# An antibody Fv against a *Saccharibacter floricola* immunity protein

Target sequence: MSKKFEEMKEFLDVYFCMDYDLFGENVDEIVKCYVYDAEENDIFRLSNELHTYLNDNSDDKNDILFNSIFDIHYCYKNYYINSGEFLRNVLGKLIFYRDQRLQEEVDAKKT

Starting Fv: VH: QVQLVESGGGVVQPGRSLRLSCAASGFAFSLYGMHWVRQAPGKGLEWVAVISYDGSKKYYADSVKGRFTISRDNSKNTLYLQMNSLRAEDTAVYYCARSSYRGIGPGSAFKIWGQGTMVTVSS VL: DIQMTQSPSTLSASVGDRVTITCRASQSIFIFLAWYQQKPGKAPKLLIYKAKIRRSGVPLRFSGSGSGTEFTLTISSLQPDDFATYYCQQYSSLWTFGQGTKVEIK

Co-folded model of the target and the binder:
């Protein structure tokens, strides 16, 4: 259990801690904050882990398993039906901001 | 691929000036905040200065405030440190370091470093 | 002005040992703490940021913990490549480094 999903564990423990509002008011702002601070390889590894976790644990009602693996203080159930919907939103925002940053990098090199 | 290369170090007398350069490659320099960090021989690390990605904000350590000026030329992918009124205690290896993309949010750790350039201030 | 105090200053250890380095801030820095490794003649390498996030490529034997004023870097099983000087750094208000901890062969 131990070494699986380490990037997700670190990310959720830090960015969705009790003081998550220091990074943003919602998932969109928090993930944007992470993407702006992270290196490209970190974002890639986290996104890949999220993909793997969501594929392996496709049962959207499996919040007990999610909370047995991850130490998350953010009460996602206030805003999302379950952990699956929460994580799919996180992954979608990671990809969006990663791609936006990559596009800005390309555009800046052209000028 | 991502690389920072410092230059312009040397031996100078106290009270003189020196300008350091840091050439950036492998990334979109104009999108990142940049820092100078120094290390006196046999000593620990000391943060010196920061400049925002667009050059609009600059901050300095108290030990260099008023004597050093950080600047950047985004068209040349180059960071600068103008060091005036040099003192013996400014003797150090000077590193440039890249901070976060656009500098939005809390401050950032130093993820990319150059290999440094040596500045010796002695009579 | 936030002061960072590392302990110990020097640590002698053998390959395979569990190594713990402590860093204390003079006021709360929440989680805005980084750990760097530096070898002689080389630039520092960032190992851990935001107190506990390992940078990509950093071995799992390195872990960070803490928040507020007290922080720990742990190397679970010291390897030959790990003999180096380690620095903590706060980045909550400007940037301040600890004095460093030299980890050397016993």
């Amino acid at each position: 259990m131990s070494k699986k999903f380490e990037e997700m564990k670190e990310f959720l423990d830090v960015y969705f801690c009790m003081d998550y509002d220091l990074f943003g008011e919602n998932v969109d702002e928090i993930v944007k904050c992470y993407v702006y601070d992270a290196e490209e390889n970190d974002i890639f590894r986290l996104s890949n882990e999220l993909h793997t976790y969501l594929n392996d644990n496709s049962d959207d009602k499996n919040d007990i398993l999610f909370n047995s693996i991850f130490d998350i203080h953010y009460c996602y159930k206030n805003y999302y039906i379950n952990s699956g919907e929460f994580l799919r939103n996180v992954l979608g925002k990671l990809i969006f901001y990663r791609d936006q940053r990559l596009q800005e990098e390309v555009d800046a090199k052209k000028t | 691929q991502v690389q920072l290369v410092e230059s312009g170090g040397g031996v100078v007398q106290p009270g003189r000036s020196l300008r350091l350069s840091c050439a950036a490659s492998g990334f979109a320099f104009s999108l990142y905040g940049m820092h100078w960090v120094r290390q006196a021989p046999g000593k620990g690390l000391e943060w010196v200065a920061v400049i925002s990605y667009d050059g609009s904000k600059k901050y300095y350590a108290d030990s260099v405030k008023g004597r050093f000026t950080i600047s950047r030329d985004n068209s040349k992918n180059t960071l600068y440190l103008q060091m005036n009124s040099l003192r013996a205690e400014d003797t150090a290896v000077y590193y440039c370091a890249r901070s976060s993309y656009r500098g939005i949010g809390p401050g950032s750790a130093f993820k990319i470093w150059g290999q440094g350039t040596m500045v010796t201030v002695s009579s | 002005d936030i002061q960072m105090t590392q302990s110990p200053s020097t640590l002698s250890a053998s390959v395979g040992d569990r190594v713990t380095i402590t860093c204390r801030a003079s006021q709360s820095i929440f989680i805005f703490l980084a750990w760097y490794q530096q070898k002689p003649g080389k630039a520092p390498k960032l190992l851990i940021y935001k107190a506990k996030i390992r940078r990509s490529g950093v071995p799992l034997r390195f872990s960070g913990s803490g928040s507020g004023t007290e922080f720990t870097l742990t190397i679970s099983s010291l390897q030959p490549d790990d003999f180096a000087t380690y620095y903590c750094q706060q980045y909550s208000s400007l940037w301040t480094f600890g004095q460093g901890t030299k980890v050397e062969i016993k």

The target was a contact-dependent growth inhibition system immunity protein from *Saccharibacter floricola*. The site was mostly helical and rich in acidic residues. The heavy chain lay against target Y36, D37 and E39 and the helix bearing R101, E104 and E105. The light chain covered target V14, Y15, L22 and F23, along with the carboxylates of E10, D13, D37 and D42.

Binder residues are labelled heavy or light and numbered sequentially along each chain. Nothing was measured: the structures were predicted, and the changes in binding were computed from them. Each step was compared with the reference, the best design up to that point.

## Step 1: heavy Y101→F

Heavy Y101→F left predicted affinity about the same, and the starting design remained the reference. In CDR-H3, the tyrosine had paired its backbone with target Y36, rested against Y36 and R101, and hydrogen-bonded to E104. Phenylalanine kept the pairing and packing and still touched target E104, suggesting that the hydroxyl was dispensable.

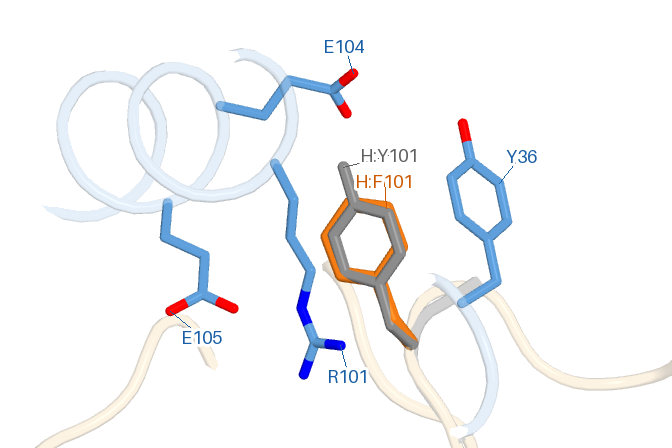
Heavy Y101→F beside target Y36, R101, E104 and E105, with the old side chain gray, the new one orange and target residues blue. Here and below, any dashes link polar atoms that lie close in one sampled model; the text follows the consensus of the predictions, so the two can differ.

## Step 2: heavy Y32→K/Y101→F, light S56→T

Heavy Y32→K/Y101→F with light S56→T produced a large predicted loss and was dropped. The variant could not be placed reliably on the target. Heavy Y32, in CDR-H1, had hydrogen-bonded to target R101 and E105, whereas light S56 had only grazed the surface. A lysine beside target R101 was a plausible cause, though it was not tested alone.

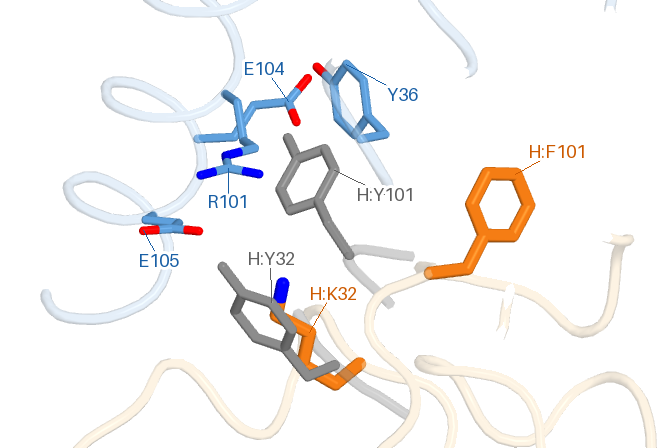
Heavy Y32→K/Y101→F with target Y36, R101, E104 and E105.

## Step 3: light F32→V

Predicted affinity was lower with light F32→V, which was not kept. The CDR-L1 ring had lain against target F23, and the variant had no dependable binding orientation. Valine, though hydrophobic, was probably too short to replace a contact between aromatic rings.

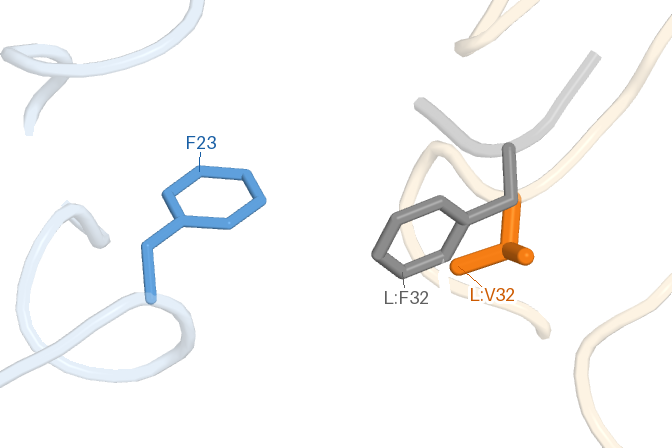
Light F32→V with target F23.

## Step 4: heavy Y101→R

Heavy Y101→R brought a large predicted loss and was discarded. No reliable complex emerged to show what became of the contacts with target Y36, R101 and E104. Since phenylalanine had been tolerated, the position seemed to need a ring. Arginine might have paired with target E104, but would also have brought a like charge near target R101.

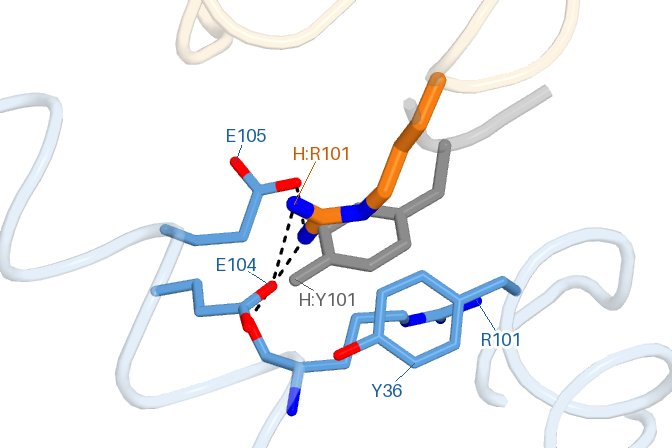
Heavy Y101→R with target Y36, R101, E104 and E105.

## Step 5: heavy Y32→F/S100→I, light R54→K

With heavy Y32→F/S100→I and light R54→K, predicted affinity was much lower, so the reference stood. The substitutions removed the hydroxyl facing target R101 and E105, added bulk near Y36 and D37, and shortened the salt-bridge partner of E10. Any of these could have mattered, and the variant's placement was too uncertain to distinguish them.

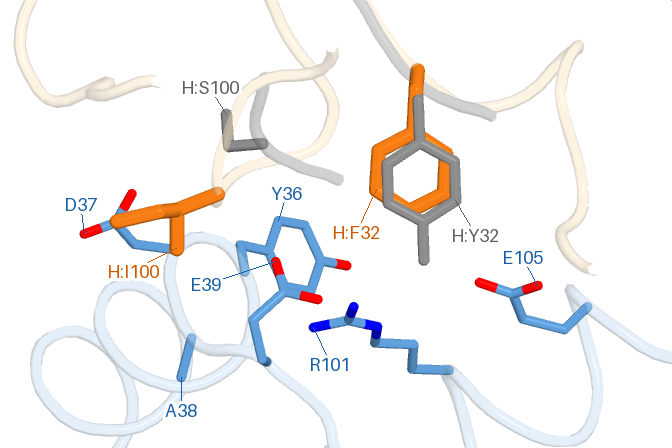
Heavy Y32→F/S100→I, overlaid on the reference pose, with target Y36, D37, A38, E39, R101 and E105.

## Step 6: heavy Y32→N

Heavy Y32→N gave a predicted loss and was set aside. Its new contacts could not be established. Asparagine can donate and accept hydrogen bonds, but it probably lacked the reach that had let tyrosine engage target R101 and E105.

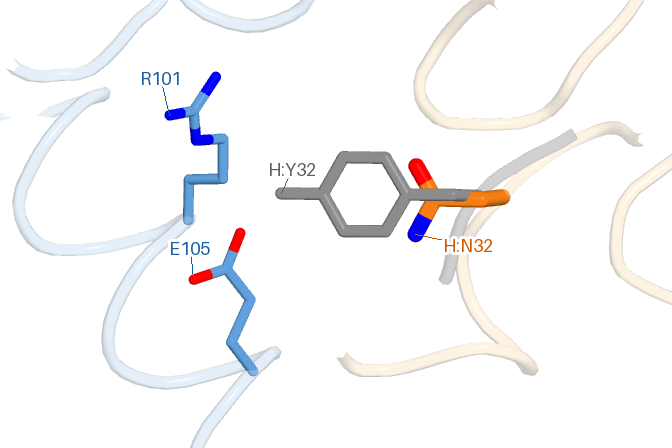
Heavy Y32→N with target R101 and E105.

## Step 7: heavy K111→E, light Y49→D/K50→R

A large predicted loss followed heavy K111→E with light Y49→D/K50→R, and none was retained. Both lysines had formed salt bridges with target D37, while light Y49, in the framework, had hydrogen-bonded to target D42. The variant settled into no convincing complex. Repulsion between the new carboxylates and this acidic patch was a likely explanation, although the individual effects were not separated.

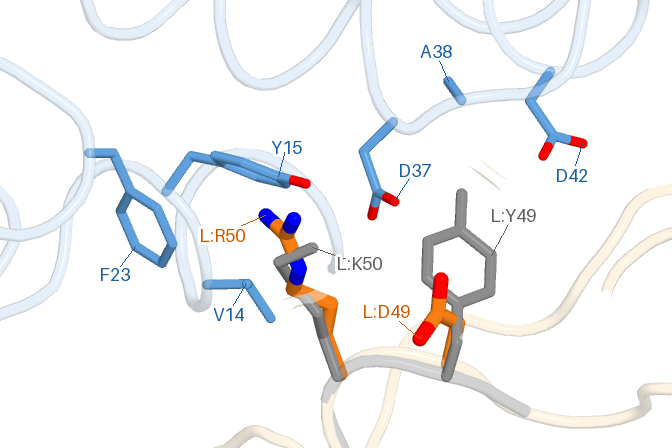
Light Y49→D/K50→R, overlaid on the reference pose, with target V14, Y15, F23, D37, A38 and D42.

## Step 8: heavy R102→K/K111→Y

Heavy R102→K/K111→Y gave a predicted gain and became the reference. In CDR-H3, heavy K102 preserved the arginine's contact with target Y36 and its salt bridge to E104. Heavy Y111 gave up the salt bridge to target D37, but still hydrogen-bonded to that residue's backbone and lay against E39.

Elsewhere, heavy S100 met target D37, light I53 met target E10, and light R54 gained a salt bridge to target E7. The Fv may have seated more closely, but neither substitution could be credited alone.

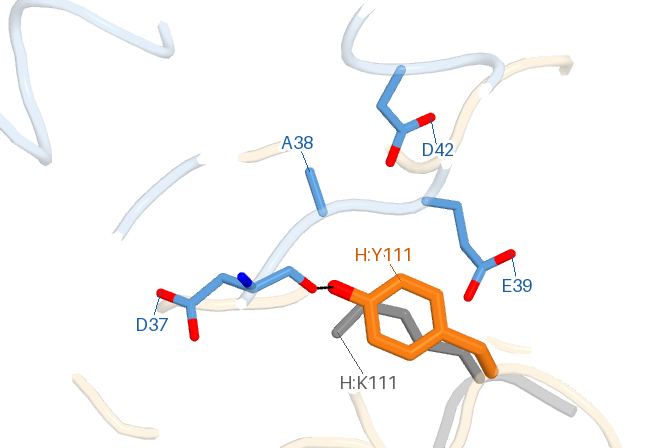
Heavy K111→Y with target D37, A38, E39 and D42.

## Step 9: heavy S100→G

Predicted affinity was essentially unchanged by heavy S100→G, and the reference stayed. Serine had rested on target D37, whereas glycine only brushed Y36. The serine contact apparently contributed little.

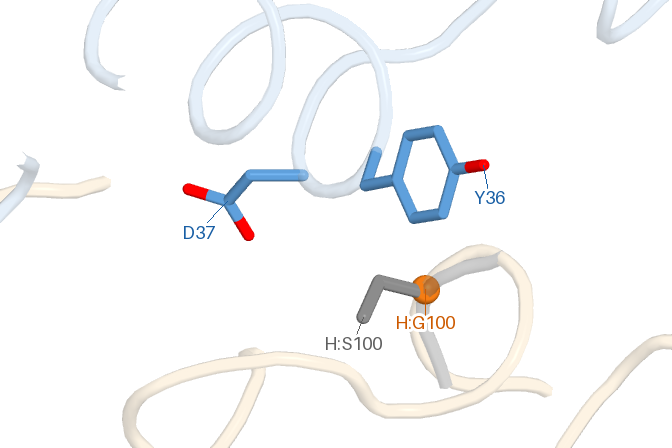
Heavy S100→G with target Y36 and D37.

## Step 10: heavy S100→G/Y101→F/P106→Q

Predicted affinity was higher with heavy S100→G/Y101→F/P106→Q, and all three were carried forward. Glycine again gave up contact with target D37, and phenylalanine exchanged the hydrogen bond to target E104 for packing. Heavy P106 had by then no persistent partner, and glutamine only skimmed target L22.

These contacts did not explain the predicted gain. The first two substitutions had each been neutral alone, so replacing proline, or the combination, may have let CDR-H3 adopt a more suitable shape.

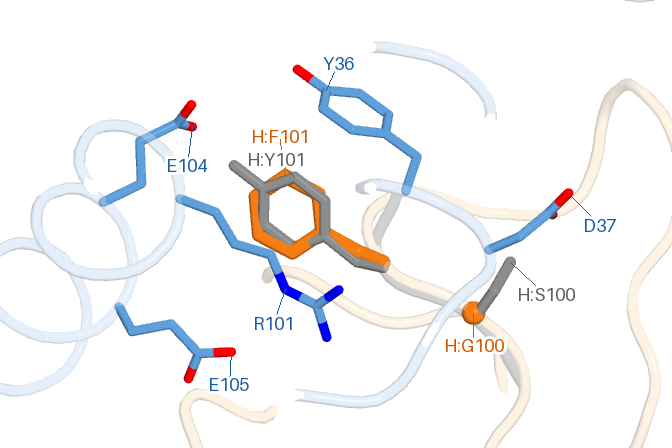
Heavy S100→G/Y101→F with target Y36, D37, R101, E104 and E105.

## Step 11: light K50→S/R54→H

Light K50→S/R54→H led to a predicted loss and was not adopted. In CDR-L2, the lysine had lain along target V14 and F23, hydrogen-bonded to Y15 and formed a salt bridge with D37. Serine scarcely reached the surface. Histidine kept hydrogen bonding and packing at target E10, but lacked the arginine's salt bridges to E7 and E10. Other contacts came and went, but removing positive charge from an acidic site was the likeliest cost.

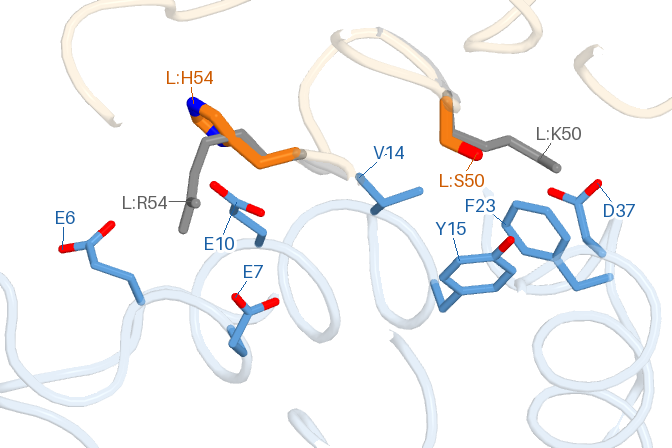
Light K50→S/R54→H with target E6, E7, E10, V14, Y15, F23 and D37.

## Step 12: light I31→L

Light I31→L yielded a predicted gain and entered the reference. The CDR-L1 isoleucine had been making only glancing contact with target V14 and F23, whereas leucine settled against V14. Light Y49 also gained packing against target D42, while light F30 lost contact with target D19. Moving the branch point away from the backbone probably gave a closer hydrophobic fit at the same size.

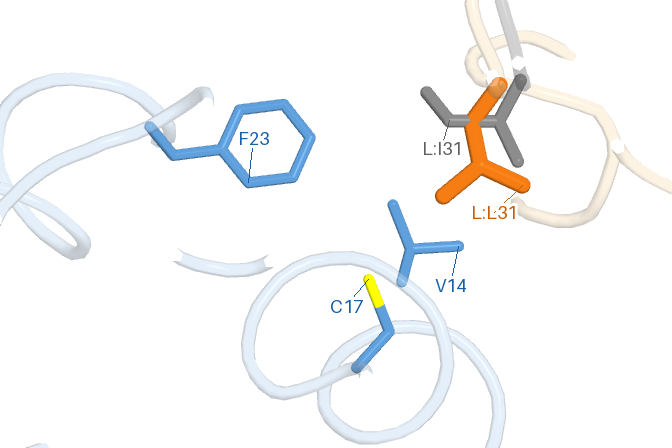
Light I31→L with target V14, C17 and F23.

## Step 13: light F32→L/I53→V/R55→K

Predicted affinity was far lower for light F32→L/I53→V/R55→K, which was dropped. Leucine hardly reached target F23, and valine retained target V14 but lost E10 and Y15. Lysine gained a salt bridge to target E39 as heavy R98 lost its own. Thinner hydrophobic packing was a reasonable explanation, consistent with step 3, although no single substitution could be blamed.

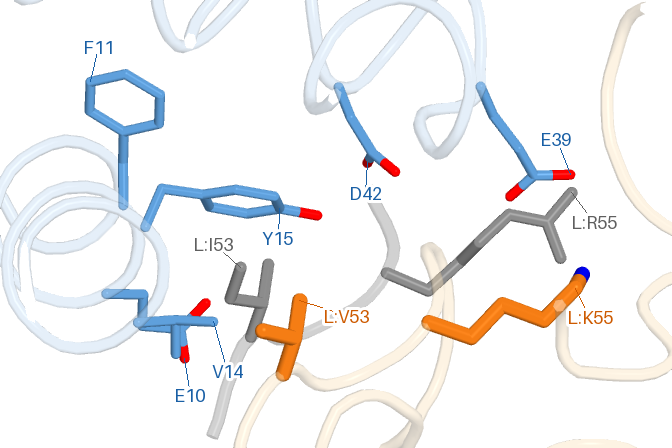
Light I53→V/R55→K with target E10, F11, V14, Y15, E39 and D42.

## Step 14: light R54→Y

Light R54→Y caused a large predicted loss, so arginine stayed. Tyrosine still touched target E10, but the salt bridges to E7 and E10 and the backbone hydrogen bond to E10 disappeared. Neighbouring light Y49, I53 and S56 also lost packing. The arginine appeared to anchor this stretch of the light chain to the acidic surface.

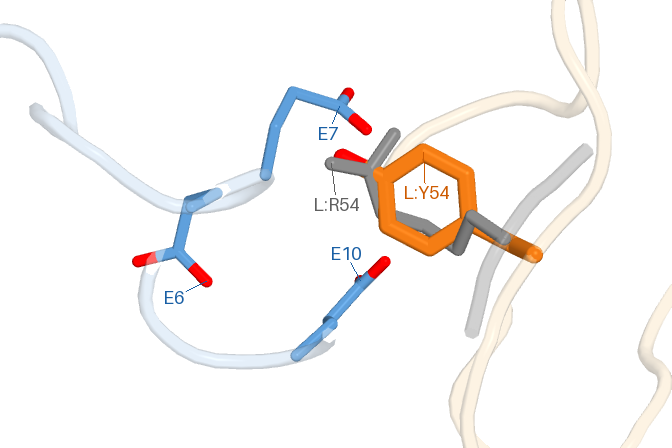
Light R54→Y with target E6, E7 and E10.

## Step 15: heavy G105→S/G107→S, light S92→Y

Heavy G105→S/G107→S with light S92→Y made no appreciable difference to predicted affinity and was not carried forward. Heavy position 105 and light position 92, in CDR-L3, had no lasting target contact before or after. Heavy position 107 merely grazed target D37 in both designs, so there was probably little to gain or lose.

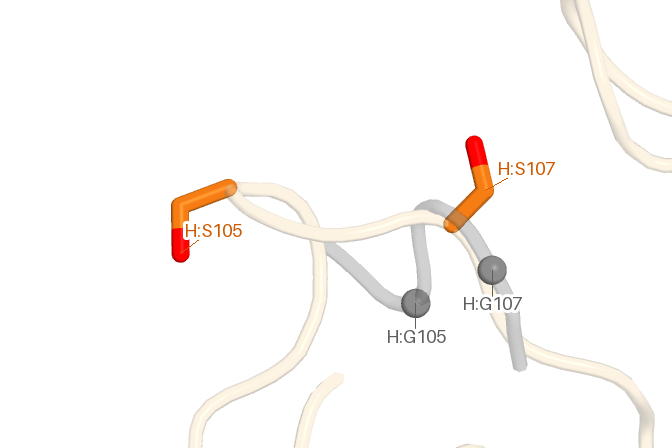
Heavy G105→S/G107→S, with no target residue near enough to be drawn.

## Step 16: heavy A28→W

Heavy A28→W made predicted affinity much lower and was rejected. The CDR-H1 alanine had sat against target E105. Tryptophan kept that contact, added a hydrogen bond to it and reached target K109, while packing on E105 passed from heavy Y32 to heavy F101. The contacts alone did not account for the result, though the bulky ring may have disturbed heavy Y32.

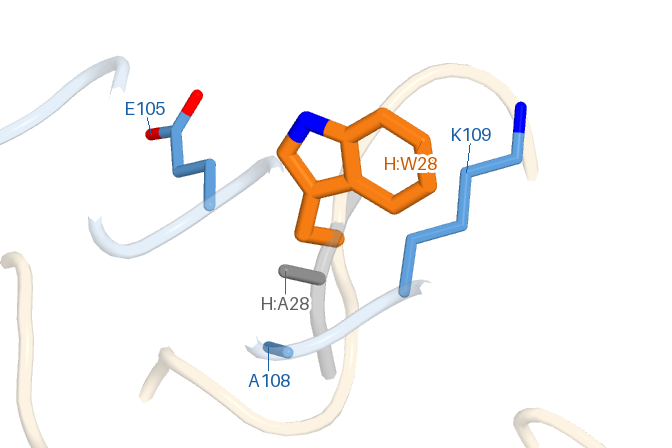
Heavy A28→W with target E105, A108 and K109.

## Step 17: light F30→Y/S92→Y

Predicted affinity held roughly level with light F30→Y/S92→Y, leaving the reference in place. Either ring at light position 30 rested on target L22, and light position 92 again found no steady partner.

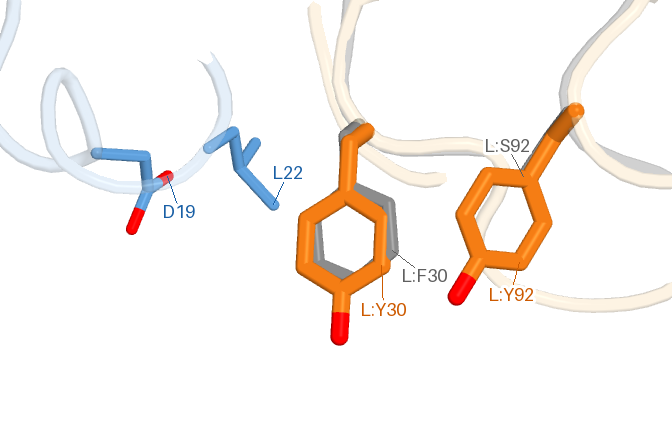
Light F30→Y/S92→Y with target D19 and L22.

## Step 18: light F30→Y

Light F30→Y alone gave no clear predicted gain or loss and was not kept. Contact with target L22 persisted, suggesting that the added hydroxyl neither helped nor obstructed the ring.

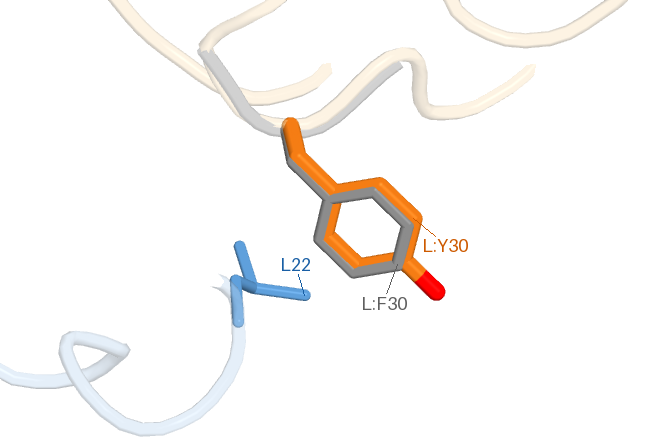
Light F30→Y with target L22.

## The resulting design

The best design was the reference established in step 12. It carried heavy S100→G/Y101→F/R102→K/P106→Q/K111→Y and light I31→L. Its predicted affinity was much higher than that of the starting Fv, and its interface was modelled with confidence.

Final Fv: VH: QVQLVESGGGVVQPGRSLRLSCAASGFAFSLYGMHWVRQAPGKGLEWVAVISYDGSKKYYADSVKGRFTISRDNSKNTLYLQMNSLRAEDTAVYYCARSGFKGIGQGSAFYIWGQGTMVTVSS VL: DIQMTQSPSTLSASVGDRVTITCRASQSIFLFLAWYQQKPGKAPKLLIYKAKIRRSGVPLRFSGSGSGTEFTLTISSLQPDDFATYYCQQYSSLWTFGQGTKVEIK

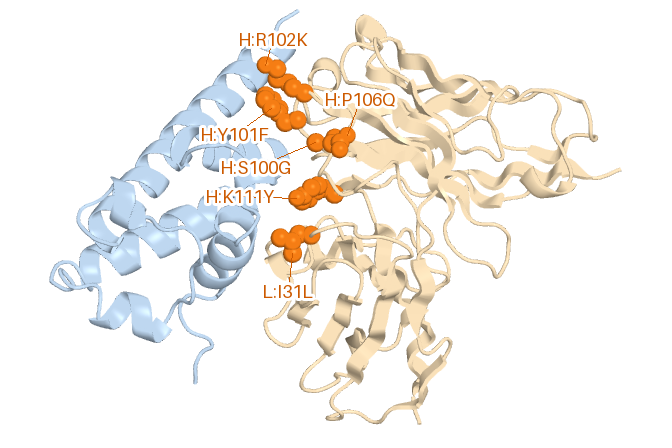
The final complex, with the target pale blue, the binder pale orange and side chains that differ from the start as orange spheres.

## What the target wanted from a binder

The predictions favored long, positive side chains in CDR-L2, with light R54 against target E7 and E10 and, on less direct evidence, light K50 against target D37. Beside these they favored close hydrophobic fit: an aromatic ring at light 32 for target F23, leucine at light 31 for target V14, and probably isoleucine at light 53 for target V14 and Y15.

On the heavy chain, they favored tyrosine at position 32 to reach target R101 and E105, and an aromatic ring at position 101, with or without a hydroxyl, against target Y36 and R101. Heavy K102 and Y111 were favored as a pair, facing target E104 and the D37 to E39 segment. Light 30 accepted either phenylalanine or tyrosine, and the largely unengaged heavy 105, heavy 107 and light 92 tolerated the substitutions tried.

The predictions argued against shortening the aromatic side chain at position 32 of either chain, removing the charge at light 54, placing bulk at heavy 28 and, probably, adding carboxylates near target D37 and D42. Acidic as the site was, positive charge was no substitute for the ring at heavy 101.